# Designing a minibinder against ribosomal protein uL29

The target is uL29, a protein of the large ribosomal subunit, from the Parcubacteria group. The site is a helical surface where lysines and arginines lie beside a patch of nonpolar and uncharged polar side chains.

Target sequence: MKRDKVKELRSKSAEELEVITADLKEKLEKLNFDLKSGKTASIKDIRRIRKEIAVTLTVINEKKHD

Starting binder, 87 residues: GEKPSEEEREELLKEYLELGERAAKLIRRMAEKGIVSEELEYNYELLRDLAEEVEEEGENDPELVEEFREKLEEFKKIVERLEKRMQ

Predicted structure:
């Protein structure tokens, strides 16, 4: 599961990954807002989205600097 | 459970705390120059999430501890790379 996701990310261009990162950041902002507002928000979902952003940014950096 | 796993968790959490102090100094140095690394900040948040999970569930989840170890090593490399760029 996680290995398949990372392999998929590495097959994409840096430009495509930047779009993916922006979409993930929008999801995270909504989840954080919902959590602070007392609405239903899962801590596990927030942690999962943060992980996806972090991994995607690392892959982007690998493509642009190496 | 294998015996040294509890010691490994404690050592990893200690390394996390030390690396976190190092990362905080780096973030401050970068901010003084008007520089922000999203890679550094989001990976630090990921590592913080994993450390909390390891403290809560790591005794019974060796895959979680292994993920924490791997991400800790990856984060150390990010910190080292950025420290070199700030010299």
């Amino acid at each position: 599961m996680k290995r398949d996701k990372v392999k998929e990310l590495r097959s994409k261009s840096a430009e495509e990954l930047e779009v993916i990162t922006a979409d993930l950041k929008e999801k995270l902002e909504k989840l954080n807002f919902d959590l602070k507002s007392g609405k239903t928000a899962s801590i596990k979902d927030i942690r999962r989205i943060r992980k996806e952003i972090a991994v995607t940014l690392t892959v982007i950096n690998e493509k642009k600097h190496d | 459970g294998e015996k040294p796993s509890e010691e490994e968790r404690e050592e990893l959490l200690k390394e996390y705390l030390e690396l976190g102090e190092r990362a905080a100094k780096l973030i401050r140095r970068m901010a003084e120059k008007g520089i922000v690394s999203e890679e550094l900040e989001y990976n630090y948040e990921l590592l913080r999430d994993l450390a909390e999970e390891v403290e809560e569930e790591g005794e019974n989840d060796p895959e979680l501890v292994e993920e924490f170890r791997e991400k800790l090593e990856e984060f150390k490399k990010i910190v080292e790379r950025l420290e070199k760029r700030m010299q």

All structures here, and all verdicts on whether binding rises, falls or holds, are computed rather than measured. Each step makes substitutions in the template, meaning the best binder so far.

## Helix 2 and the basic patch

At the start, binder helix 2 supplies most of the interface. Its Tyr42 lies on target Lys25, Ile53, Ala54 and Leu57, while acidic residues from helices 2 and 3 face the target's basic patch of Arg47, Arg50 and Lys51.

Step 1. Due to p.Glu18Lys + p.Tyr42Phe + p.Glu45Asn, the predicted interaction is severely undermined. No reliable complex emerges. In the template, binder Glu18 on helix 1 has no lasting target contact and Glu45 only grazes target Arg50. The added net positive charge may suit this basic site poorly, but the three effects cannot be separated.

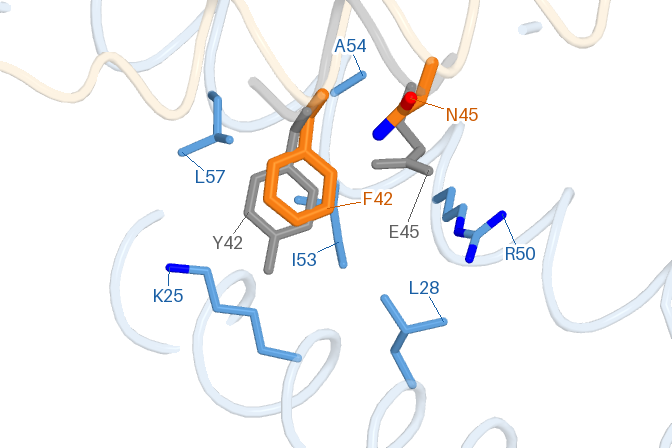
Substitutions p.Tyr42Phe + p.Glu45Asn near target Arg50, Ile53 and Leu57, with old side chains gray, new ones orange and target residues blue. Throughout, dashed lines are the polar contacts of just the one model drawn; the discussion ignores those that don't recur across predictions.

Step 2. What p.Glu45Asp + p.Glu52Asp + p.Glu67Lys does to predicted binding is reduce it sharply. The binder can no longer be placed with confidence. Its Glu52 and Glu67 form salt bridges with target Arg47 and Lys51 in the template, so a shorter acid may fall short of the former while lysine may repel the latter.

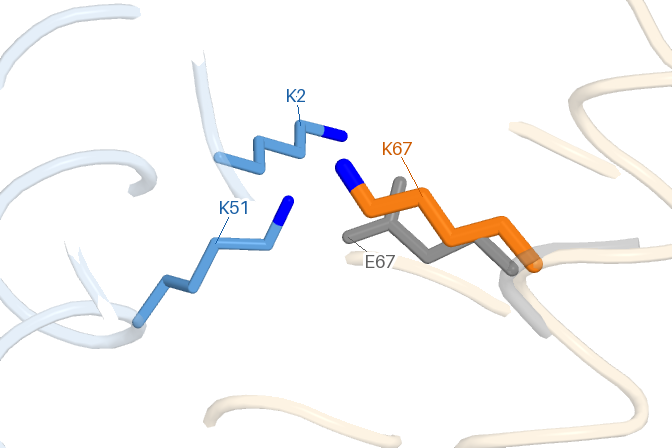
Substitution p.Glu67Lys, overlaid on the template's pose, with target Lys2 and Lys51.

Step 3. Under p.Asn43Thr + p.Glu53Lys + p.Glu67Lys, the expected affinity moves far downward. Again the pose is uncertain. Lysines replace the binder acids paired with target Arg47 and Lys51, plausibly turning attraction into repulsion. Threonine may also miss the hydrogen bonds that binder Asn43 makes to target Thr58 and the Ala54 backbone.

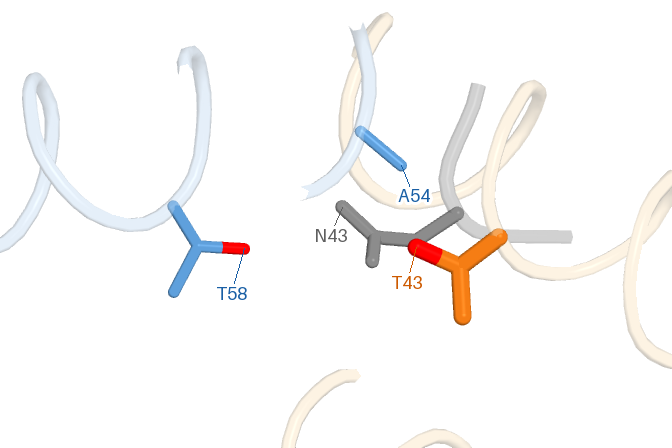
Substitution p.Asn43Thr beside target Ala54 and Thr58.

Step 4. Due to p.Glu53Met + p.Glu67Asp + p.Lys71Met, the modelled interaction is reinforced, and this variant becomes the template. Binder Met53 gives up the salt bridge to target Arg47, but Asp67 on helix 3 pairs with both Arg47 and Lys51. Binder Met71 rests against that lysine, replacing a like charge with a nonpolar chain.

Elsewhere, binder Glu63 gains a salt bridge to target Lys44 and binder Leu64 meets target Arg47, while binder Tyr42 and Asn43 loosen from target Lys25 and Ala54, respectively. Helix 3 seems to fit the basic patch better, though no single substitution can take the credit.

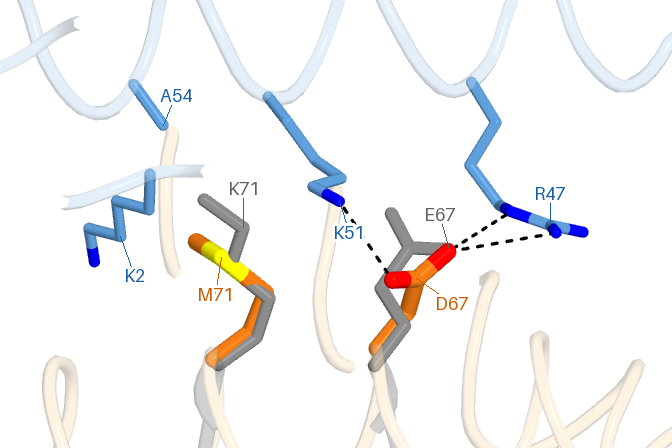
Substitutions p.Glu67Asp + p.Lys71Met near target Arg47 and Lys51, with the old binder overlaid on the new pose.

## The nonpolar patch and its polar rim

Step 5. What p.Tyr42Phe alone does to computed binding is improve it, and it is carried forward. Binder Phe42 keeps target Ile53, Ala54 and Leu57 and adds contact with Arg50. A ring without a hydroxyl probably sits more comfortably on this largely nonpolar surface. The loss in step 1 therefore likely reflects the other substitutions or the earlier template.

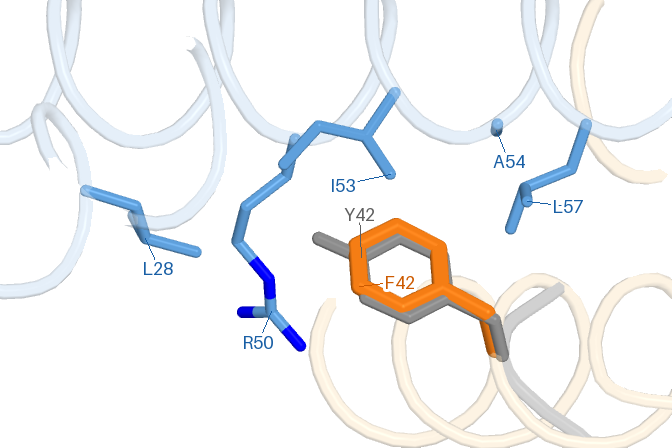
Substitution p.Tyr42Phe among target Arg50, Ile53, Ala54 and Leu57.

Step 6. Under p.Phe42Tyr + p.Leu46Phe + p.Met53Glu, predicted affinity moves downward. Binder Glu53 and Asp61 pair with target Arg47, but binder Asp67 loses that partner. Binder Phe46 touches target Arg50 and Lys51 as leucine does, while Tyr42 loses the ring's contact with Arg50. Undoing step 5 plausibly explains part of the decline.

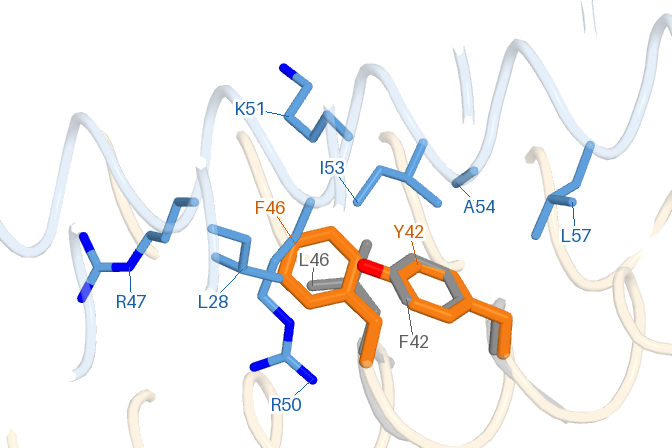
Substitutions p.Phe42Tyr + p.Leu46Phe with target Arg50, Lys51, Ile53 and Leu57.

Step 7. Due to p.Leu13Gly + p.Ala23Gly + p.Leu82Tyr, the predicted interaction is strengthened, and all three enter the template. On binder helix 3, Tyr82 hydrogen-bonds to target Asn61, which a leucine side chain cannot do. This is the visible gain, but it is not tested separately from the helix 1 glycines, which make no stable target contact.

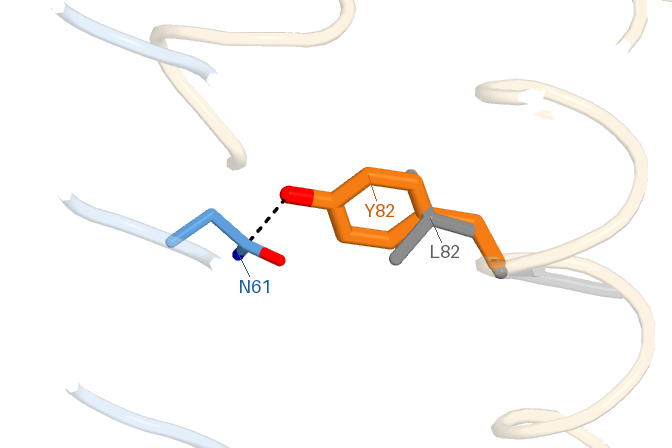
Substitution p.Leu82Tyr beside target Asn61.

Step 8. The p.Phe42Tyr + p.Asn43Phe + p.Leu64Gln variant greatly reduces modelled binding relative to the template. Binder Tyr42 trades target Arg50 for Lys25, and binder Phe43 lies on target Ala54. Binder Gln64 and Leu50 lose their packing against target Arg47, and binder Glu63 parts from target Lys44. New contacts, including a salt bridge from binder Glu52 to target Arg47, apparently cannot compensate.

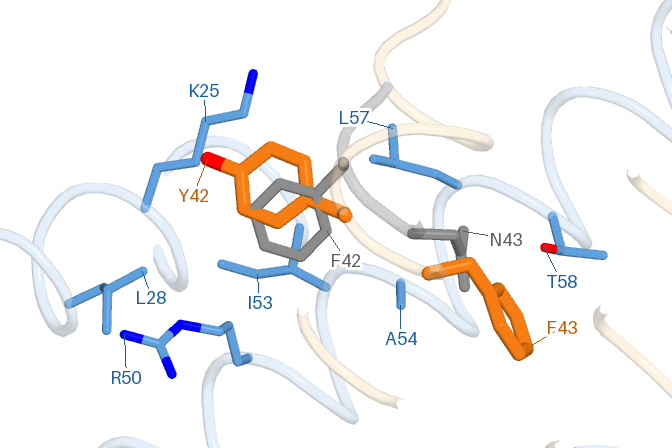
Substitutions p.Phe42Tyr + p.Asn43Phe near target Lys25, Ala54, Leu57 and Thr58.

Step 9. Under p.Glu39Tyr, computed affinity drops steeply. The variant has no dependable pose. In the template, binder Glu39 fits against target Leu57, Thr58 and Asn61 and hydrogen-bonds to Thr58. A bulky, neutral ring probably cannot reproduce that fit.

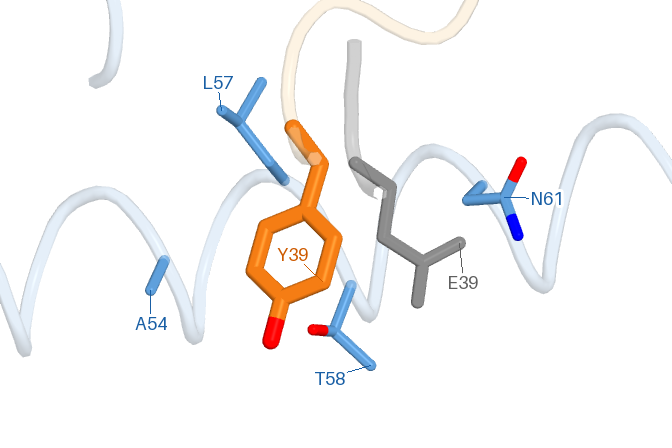
Substitution p.Glu39Tyr with target Leu57, Thr58 and Asn61.

## The middle of helix 2 and the flanking salt bridges

Step 10. With p.Glu18Lys + p.Arg28Glu + p.Leu46Phe, the predicted interaction is essentially undisturbed, and the template stays. Neither helix 1 position engages the target. Binder Phe46 adds contact with target Arg47, and binder Glu70 pairs with target Lys51, but these additions bring no evident benefit.

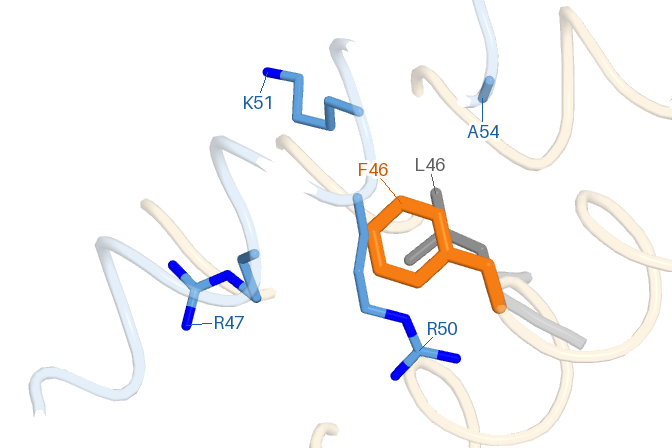
Substitution p.Leu46Phe among target Arg47, Arg50 and Lys51.

Step 11. What p.Glu38Tyr + p.Asn43Trp + p.Glu63Tyr does to expected binding is reduce it greatly. Binder Tyr38 replaces a salt bridge to target Lys25 with a hydrogen bond and packing, and binder Tyr63 loses target Lys44. Binder Trp43 gains contacts with target Ala54, Val55 and Thr58. The lost charge pairs may outweigh these gains, or the indole's bulk may carry its own cost.

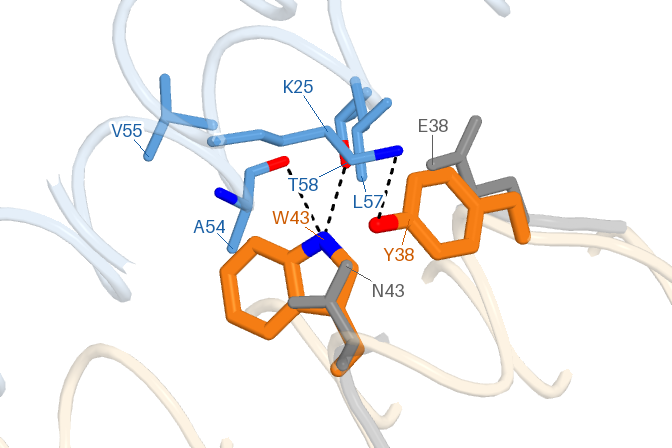
Substitutions p.Glu38Tyr + p.Asn43Trp with target Lys25, Ala54, Val55 and Thr58.

Step 12. Under p.Glu38Pro + p.Glu45Asp + p.Asp67Ser, modelled affinity moves far downward. No convincing pose remains. The binder loses the acid that pairs with target Lys25 and the one shared by target Arg47 and Lys51. Proline may also disturb helix 2.

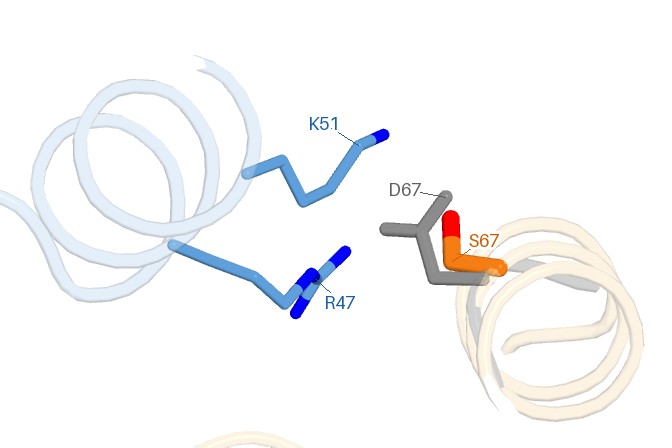
Substitution p.Asp67Ser, overlaid on the template's pose, with target Arg47 and Lys51.

Step 13. Due to p.Phe42Asp, the computed interaction is badly undermined. The binder's placement becomes uncertain. A small, charged side chain is presumably a poor cover for target Ile53, Ala54 and Leu57, because burying it strips away water. Even on a basic target, an acid needs the appropriate local surroundings.

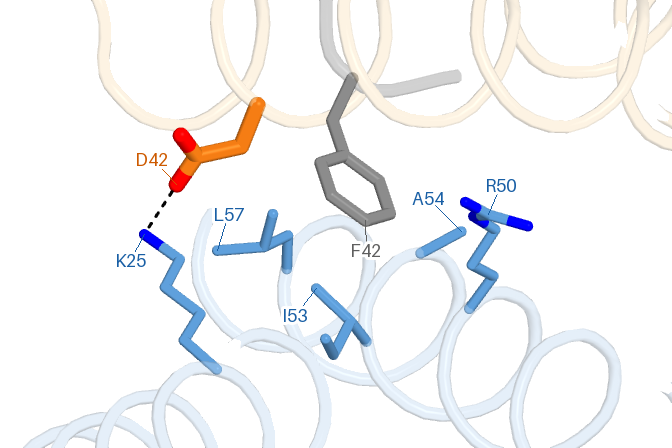
Substitution p.Phe42Asp near target Ile53, Ala54 and Leu57.

Step 14. The p.Asn43Ile + p.Leu46Trp + p.Ile78Trp variant sharply reduces predicted binding. Binder Ile43 meets target Ala54, and binder Trp46 exchanges target Lys51 for Arg47. From helix 3, Trp78 covers target Leu57, Thr58 and Asn61 and hydrogen-bonds to Thr58. Binder Glu39 loses its own bond to that threonine, and binder Glu38 leaves target Lys25 and Leu57, suggesting that the added bulk displaces this end of helix 2.

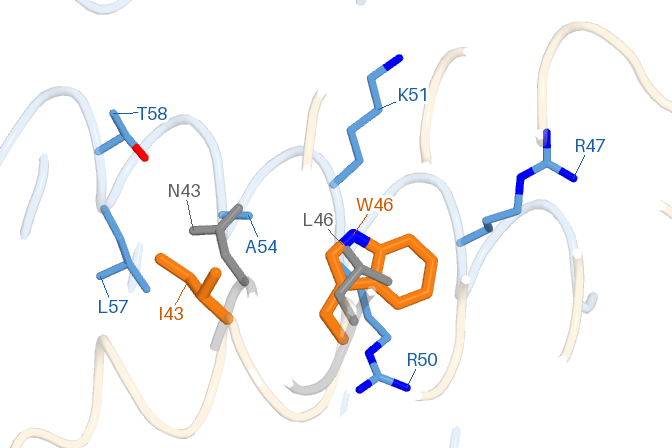
Substitutions p.Asn43Ile + p.Leu46Trp with target Arg47, Arg50, Lys51 and Ala54.

Step 15. Under p.Leu46Val + p.Asp49Tyr + p.Leu64Tyr, expected affinity falls a long way. The shorter binder Val46 no longer reaches target Lys51. Binder Tyr49 lies along target Arg47 and Arg50 but lacks aspartate's salt bridge to Arg50, while binder Tyr64 keeps the contact with Arg47. Either loss could contribute.

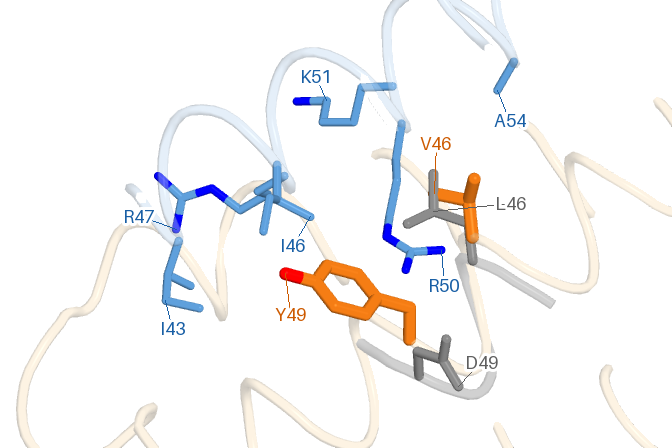
Substitutions p.Leu46Val + p.Asp49Tyr near target Arg47, Arg50 and Lys51.

## Along the target helix from Arg47 to Asn61

Step 16. Due to p.Glu39Asp + p.Leu64Val + p.Arg81Leu, the modelled interaction is heavily undermined. Binder Asp39 leaves target Thr58 and hydrogen-bonds to Asn61 instead, while binder Leu81 loses arginine's bond to that asparagine. Binder Val64 only brushes target Arg47. Each new side chain is shorter, so lost reach is a plausible common cause, despite some contacts gained elsewhere.

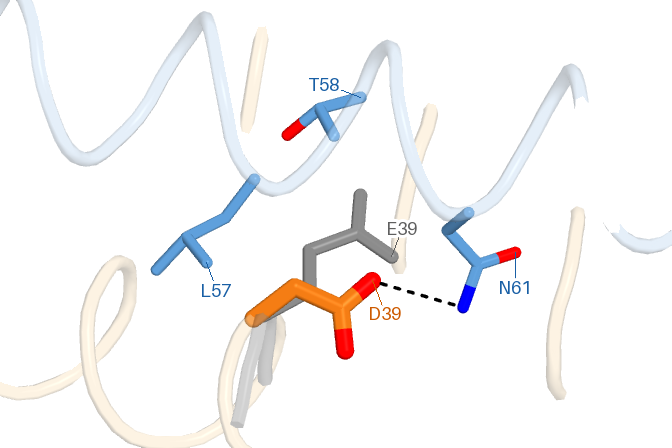
Substitution p.Glu39Asp beside target Leu57, Thr58 and Asn61.

Step 17. What p.Leu46Phe alone does to predicted binding is essentially nothing, and leucine stays. As in step 10, the ring adds target Arg47 to Arg50 and Lys51, and binder Glu70 gains a salt bridge. This suggests that the decline in step 6 comes from the other substitutions.

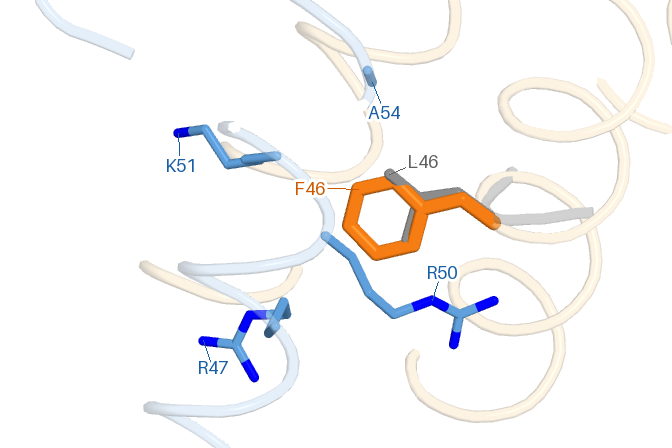
Substitution p.Leu46Phe with target Arg47, Arg50, Lys51 and Ala54.

Step 18. Under p.Glu39Thr + p.Phe42Met + p.Glu45Arg, computed affinity moves far downward. Without a trustworthy pose, the causes are conjecture. Binder Thr39 may be too short for target Thr58, binder Met42 lacks the flat ring, and binder Arg45 puts positive charge near target Arg50.

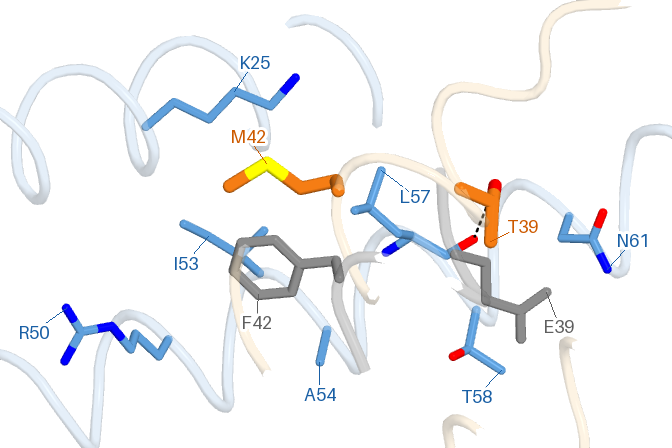
Substitutions p.Glu39Thr + p.Phe42Met near target Ile53, Leu57, Thr58 and Asn61.

## The whole interface

The best design is the template from step 7, predicted to bind far better than the start, with a confidently modelled interface. It carries p.Leu13Gly + p.Ala23Gly + p.Tyr42Phe + p.Glu53Met + p.Glu67Asp + p.Lys71Met + p.Leu82Tyr.

Final sequence: GEKPSEEEREELGKEYLELGERGAKLIRRMAEKGIVSEELEFNYELLRDLAEMVEEEGENDPELVEDFREMLEEFKKIVERYEKRMQ

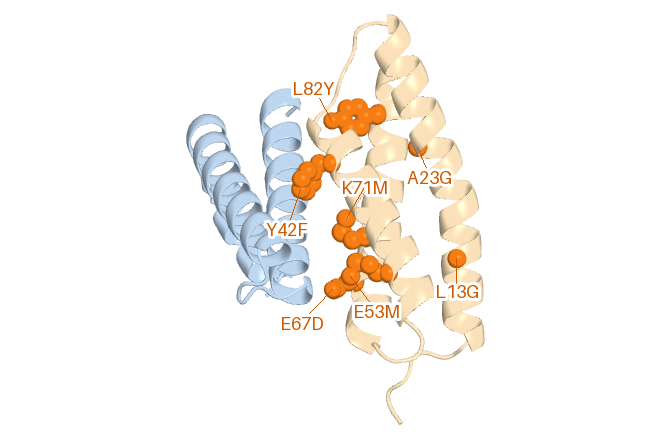
The final complex, with the target pale blue, the binder pale orange and side chains that differ from the start as orange spheres.

The predictions favor a nonpolar centre on the binder. Phenylalanine at 42 suits target Ile53, Ala54 and Leu57 better than tyrosine and far better than aspartate. Leucine or phenylalanine serves at 46, against target Arg50 and Lys51, and leucine at 64 rests on target Arg47.

Around that centre, they favor acids facing the target's basic residues: binder Glu38 for Lys25, Asp49 for Arg50, Glu63 for Lys44, and Asp67 for Arg47 and Lys51. At the polar rim, they favor binder Glu39 against target Thr58, with binder Arg81, Tyr82 and Arg85 hydrogen-bonding to target Asn61. Only positions 39, 42 and 46 are tested singly, so the other preferences are less certain.

The predictions disfavor an acid at 42 and tyrosine at 39. With less certainty about the individual causes, they also disfavor lysine at 67, removal of the paired acids, shorter side chains at 39 and 64, and large aromatics at 43, even when these add contacts.